# Side-chain swaps in a minibinder against glycine–tRNA ligase

The target was the beta subunit of glycine–tRNA ligase from Gammaproteobacteria, or possibly one domain of it. The site was a mostly helical surface, with aliphatic and aromatic side chains bordered by charged ones. All structures and binding effects here were inferred by computation rather than observed.

Target sequence: MIFDQRIRAVQAFSELSQASMLADSNKRVANILAKSEVDVADTVDEALLSETAEQNLYANVQQAQTVVQPLLEQADYTQVLQTLASLDEPLTQFFDNVMVNSDDAALKNNRLALLKQVRALFLSVADISELQL

Starting 65-residue binder: SFSPDDRFLIWMFVEPLRPLVEALREDGMSEEEIERFTRELARAAAKQVDASEEIVETVMRILSQ

The binder's first helix supplied most of the starting interface, with help from the second and a little from the third. Each mutant was made from the best design so far, the incumbent, and compared with it.

## D27L

Binder Asp27, in the first helix, formed a salt bridge with target Arg8. The predicted outcome of D27L for target engagement was a loss. Leucine rested against target Gln5 instead, which probably could not make up for the missing charge pair.

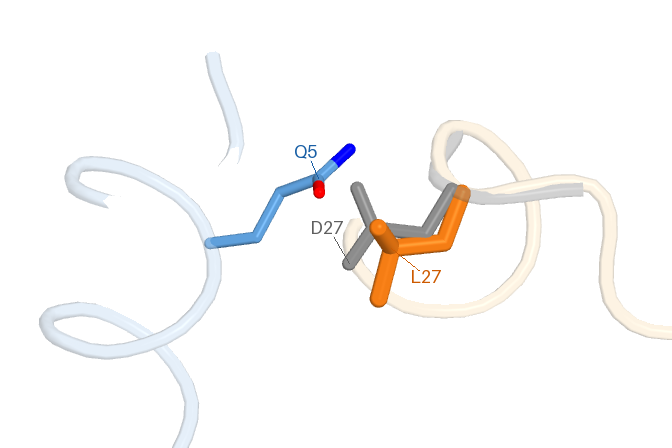
D27L beside target Gln5, with the old binder laid onto the new pose: old side chain gray, new one orange, target blue. Only one of the repeated predictions is pictured each time, with dashes for its possible hydrogen bonds; the text follows the consensus of the predictions, so the two can differ.

## R7S/D27V

Binder Arg7 paired with target Asp127 and touched Leu133, while binder Asp27 paired with target Arg8. The R7S/D27V swaps reduced modelled affinity. Serine only grazed target Ala126, and valine met target Gln5. Losing the salt bridges was a plausible cause, though neither swap was tested alone.

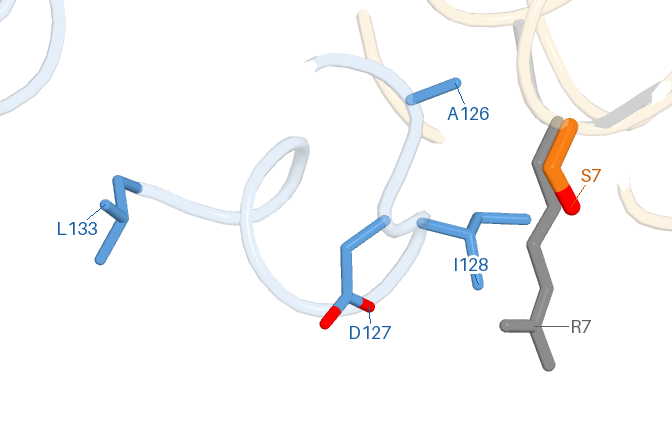
R7S with target Ala126, Asp127, Ile128 and Leu133.

## P16A

Binder Pro16 sat within the first helix against target Glu15, Leu16 and Leu81. With P16A, the binder was expected to bind far more strongly, and it became the incumbent. Alanine kept target Glu15 and Leu16 but lost Leu81, so its own packing hardly explained the gain. Proline lacks the backbone NH needed for helical hydrogen bonding, and removing it may have relieved strain.

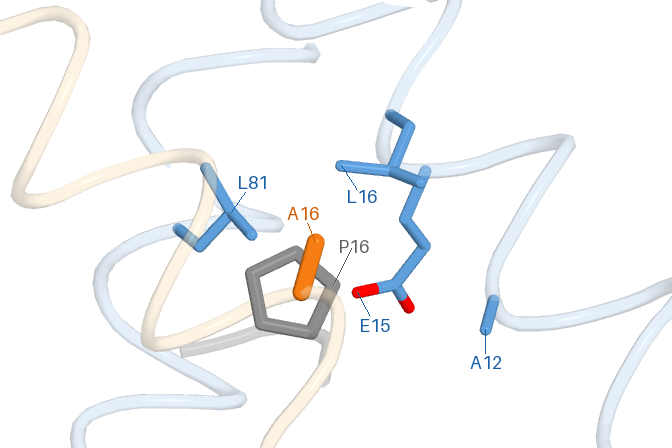
P16A with target Ala12, Glu15, Leu16 and Leu81.

## F8Y

Binder Phe8 nestled among target Leu22, Asn26, Leu84 and Phe122. F8Y was predicted to weaken binding greatly. Tyrosine kept target Leu84 and Phe122 but traded Leu22 and Asn26 for Ala23 and Val125. This largely nonpolar pocket probably had little room for a hydroxyl, which is also costly to bury without a partner.

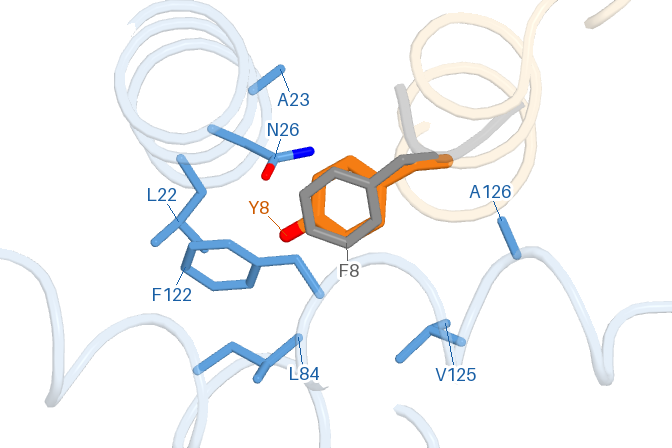
F8Y among target Leu22, Ala23, Asn26, Leu84 and Phe122.

## E15M/F37E

Binder Glu15 lay against target Tyr77, and Phe37, in the binder's second helix, against target Ala9. Versus the incumbent, E15M/F37E was the stronger predicted binder, and both swaps were carried forward. Methionine touched target Tyr77 and Leu131, whereas the new glutamate made no lasting contact. A flexible nonpolar chain plausibly suited that patch, but the gain could only be credited to the pair.

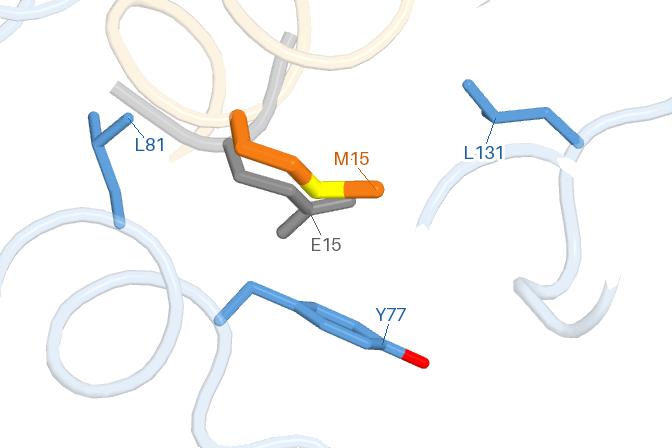
E15M with target Tyr77, Leu81 and Leu131.

## R18L

Binder Arg18, in the first helix, only brushed target Leu131. The computed outcome of R18L was essentially no change, so the incumbent stayed. Leucine reached target Tyr77, but the binder shifted and its Trp11 lost target Tyr77 and Val80. The gains and losses may have cancelled.

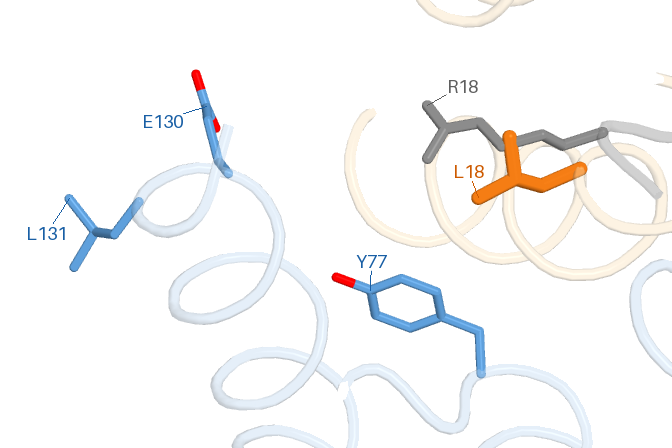
R18L with target Tyr77, Glu130 and Leu131.

## D5L/L17F

Binder Asp5 hydrogen-bonded to target Asn26 and formed a salt bridge with Arg119, while binder Leu17 touched target Leu16. D5L/L17F sharply reduced predicted affinity. No reliable bound arrangement emerged, leaving no new contacts to interpret. Removing a polar anchor, crowding the interface with a ring, or both could have been responsible.

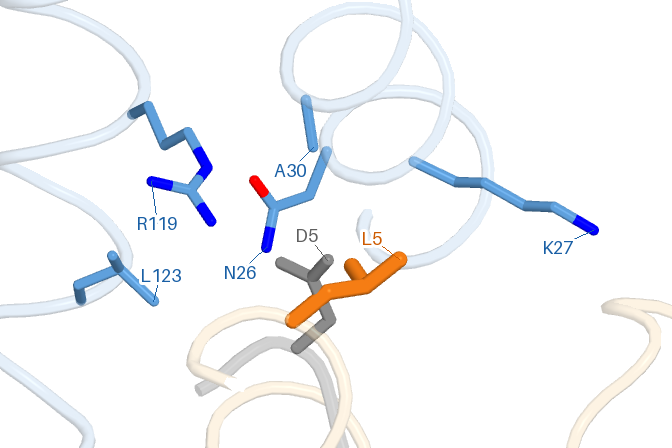
D5L with target Asn26, Lys27, Ala30, Arg119 and Leu123.

## W11Y

Binder Trp11, in the first helix, spanned target Tyr77, Val80, Val125, Ala126 and Leu131. With W11Y, the binder was expected to bind less strongly. Tyrosine contacted target Ala126, Ser129, Leu131 and Leu133, and hydrogen-bonded to the Leu131 backbone. That bond apparently did not repay the loss of the larger ring's hydrophobic packing.

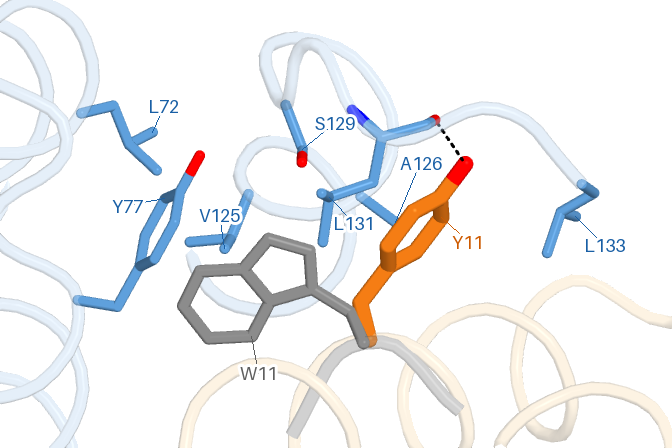
W11Y with target Tyr77, Val125, Ala126, Ser129, Leu131 and Leu133.

## T58V

Binder Thr58, in the third helix, scarcely reached target Leu133. T58V was predicted to weaken binding. Valine made the same glancing contact, so nothing local explained the result. Farther away, binder Phe8 and Met12 changed some of their packing partners.

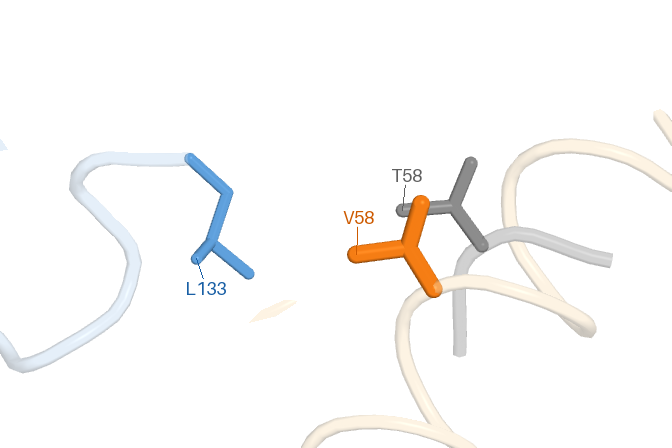
T58V beside target Leu133.

## A16I

The alanine now at binder position 16 touched target Glu15 and Leu16. Against the incumbent, A16I was modelled as the stronger binder and took its place. Isoleucine kept those contacts and added target Ala12 and Leu81, although binder Leu20 lost target Ala9 and Ala12. It probably filled more of the hydrophobic space without proline's backbone penalty.

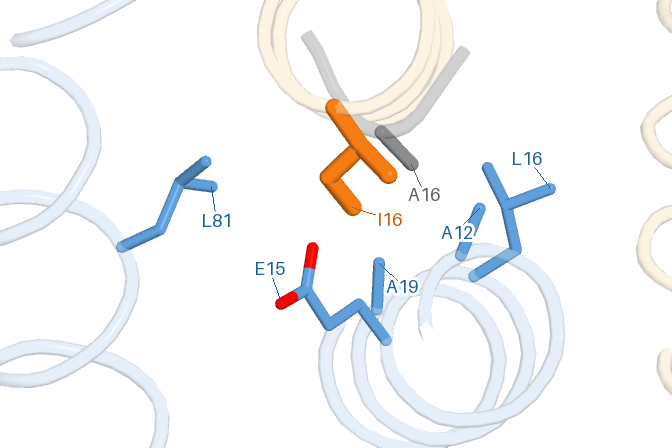
A16I with target Ala12, Glu15, Leu16, Ala19 and Leu81.

## M29L

Binder Met29 sat in a loop, just skimming target Gln5. The predicted outcome of M29L was no real change, and it was not kept. Leucine skimmed the same residue, suggesting that this peripheral position contributed little with either side chain.

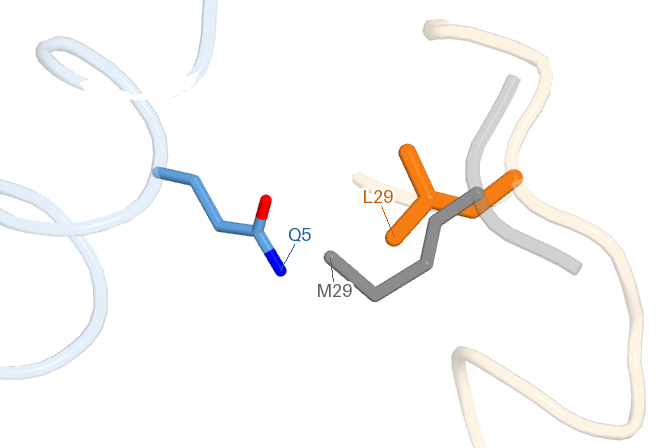
M29L beside target Gln5.

## D27Y

Binder Asp27 still held its salt bridge to target Arg8. The D27Y swap reduced computed affinity. Tyrosine lay against target Met1 and Gln5, and the bridge was gone. As with leucine and valine here, neutral packing seemed a poor exchange for a complementary charge.

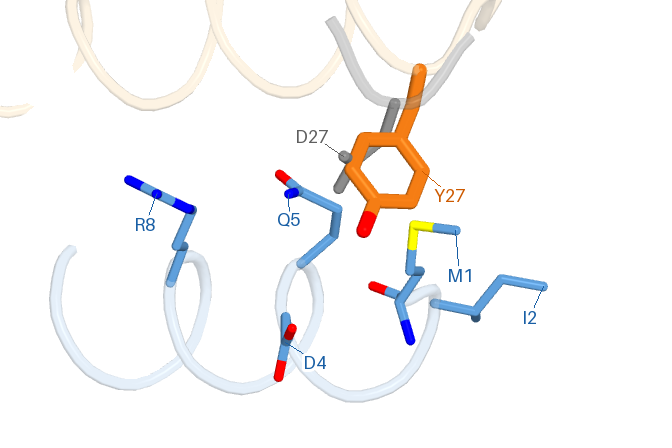
D27Y with target Met1, Ile2, Asp4, Gln5 and Arg8.

## V49S

Binder Val49, in the second helix, contacted target Ser20 and Asp24. With V49S, the binder was expected to bind about as strongly, and valine stayed. Serine retained only target Ser20. This polar edge probably offered little reward for a hydrophobic side chain.

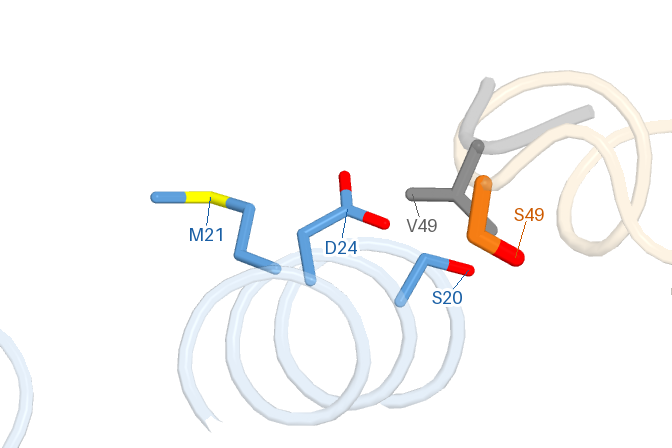
V49S with target Ser20, Met21 and Asp24.

## F8L/I16M

Binder Phe8 now touched target Leu22, Ala23, Asn26, Leu84, Phe122 and Val125, while binder Ile16 touched target Ala12, Glu15, Leu16 and Leu81. F8L/I16M was predicted to weaken binding severely. Leucine reached only target Asn26, Phe122 and Leu123, and methionine lost target Ala12 and Leu81. Both sites appeared less well filled, though their shares of the loss could not be separated.

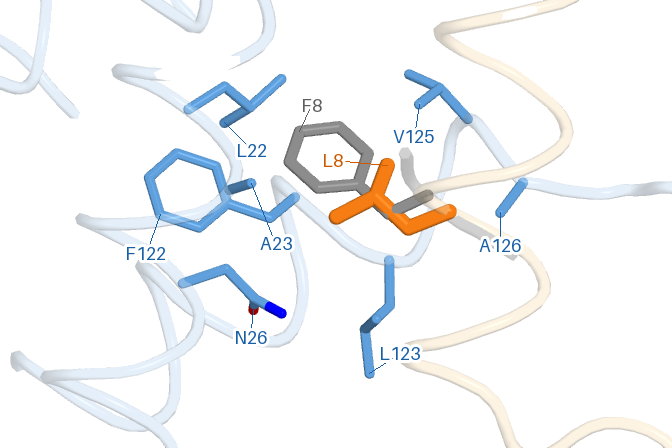
F8L with target Leu22, Asn26, Phe122, Leu123 and Val125.

## R7D/L9Q

By this stage binder Arg7 merely grazed target Ala126, and binder Leu9 rested on target Ala23. Versus the incumbent, R7D/L9Q was predicted to bind about equally well and was not adopted. Aspartate met target Ile128, and glutamine kept target Ala23. The arginine's original salt bridge was already absent, which may explain why reversing the charge was tolerated.

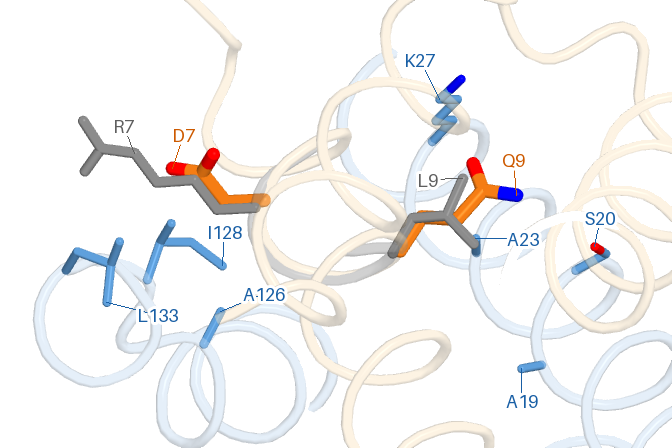
L9Q and R7D with target Ala23, Lys27, Ala126 and Ile128.

## A46V

Binder Ala46, in the second helix, made only faint contact with target Ser20. The modelled outcome of A46V was a loss of engagement. Valine found no stable partner, while binder Leu41 lost target Ala9 and binder Ala44 lost target Phe13. The branched side chain may have disturbed how this helix sat.

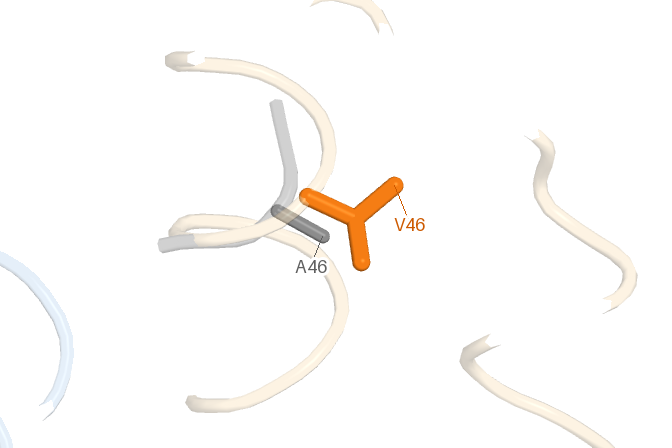
A46V, with no target residue close enough to draw.

## W11M/V49I

Binder Trp11 now covered target Leu72, Tyr77, Val80, Leu81, Val125 and Ala126, while binder Val49 touched target Ser20 and Asp24. W11M/V49I reduced predicted affinity. Methionine kept only target Val125, whereas isoleucine added target Met21. Losing the broad ring was the likelier cause, consistent with W11Y, but this pair did not isolate it.

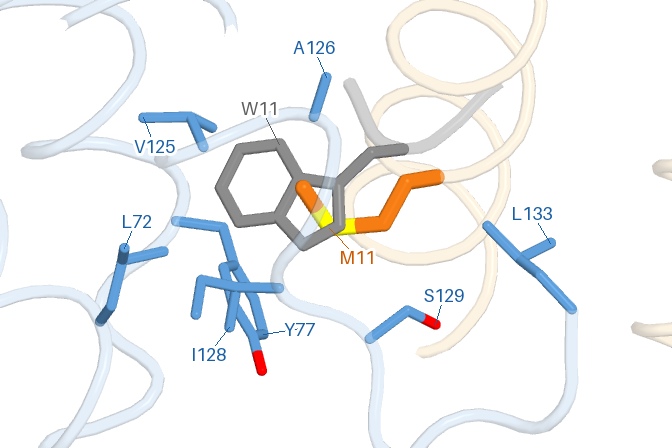
W11M with target Leu72, Tyr77, Val125 and Ala126.

## Q48N

Binder Gln48, in the second helix, lay against target Ser17 and hydrogen-bonded to it. With Q48N, the binder was expected to bind less strongly. Asparagine lost that bond and only brushed target Ser20. It carried the same amide on a chain one carbon shorter, so reach was probably the problem.

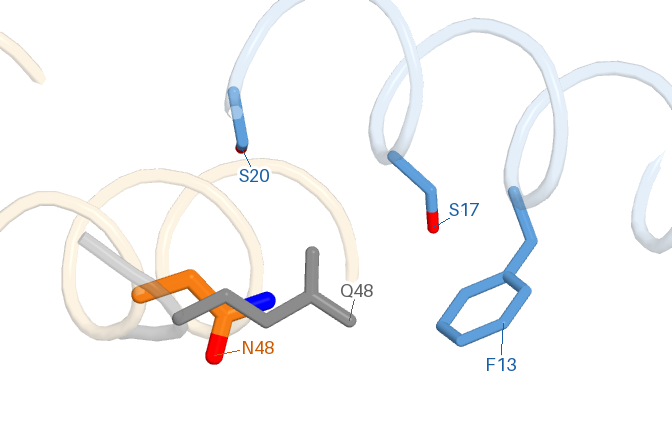
Q48N with target Phe13, Ser17 and Ser20.

## F8Y/L20F

Binder Phe8 occupied its pocket around target Leu22 and Phe122, and binder Leu20 leaned on target Arg8. F8Y/L20F was predicted to weaken binding. Tyrosine again lost target Leu22 and Asn26, and binder Asp5 lost its hydrogen bond to the latter. The new phenylalanine added target Ala9 and Ala12. The earlier F8Y result pointed to tyrosine as the liability, leaving the effect of L20F alone unknown.

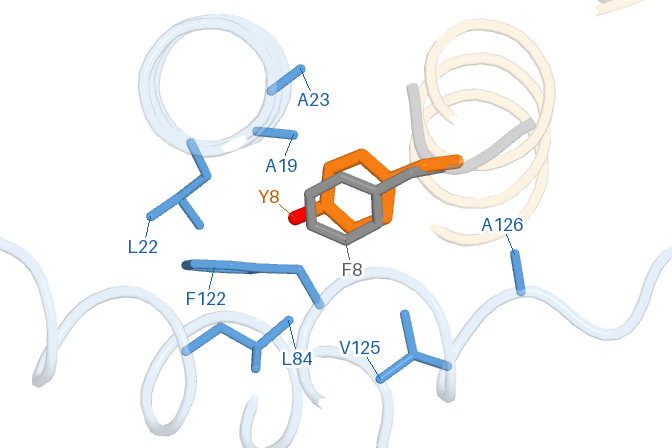
F8Y with target Leu22, Ala23, Leu84, Phe122 and Val125.

## What the predictions favor

The best design carried E15M/P16I/F37E and was predicted to bind far better than the start, with a confidently modelled interface.

Final sequence: SFSPDDRFLIWMFVMILRPLVEALREDGMSEEEIERETRELARAAAKQVDASEEIVETVMRILSQ

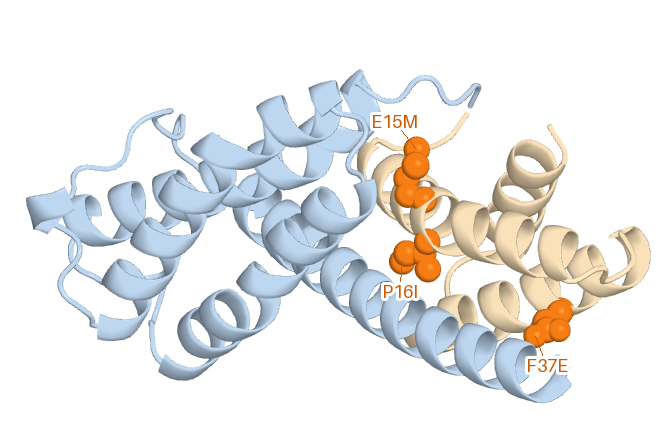
The final complex, with the target pale blue, the binder pale orange and side chains changed from the start as orange spheres.

The predictions favored a hydrophobic face on the binder's first helix. Phe8 filled the pocket lined by target Leu22, Leu84 and Phe122, and Trp11 spread across target Tyr77, Val80 and Val125. At binder position 16, isoleucine beat alanine, which beat proline. Binder Met15 against target Tyr77 and Leu131 was favored in combination with F37E.

Around that face, the models favored matched polar partners: binder Asp27 for target Arg8, and binder Gln48, long enough to reach target Ser17. Binder Asp5, paired with target Asn26 and Arg119, probably belonged with them, although it was never changed alone.

The swaps to avoid, by these predictions, were those that added a hydroxyl at binder position 8, shrank the aromatic anchors, traded salt bridges for neutral bulk or shortened Gln48. Valine at binder positions 46 and 58 was also disfavored despite little direct contact. Binder positions 7, 9, 18, 29 and 49 each tolerated a change, but without predicted benefit.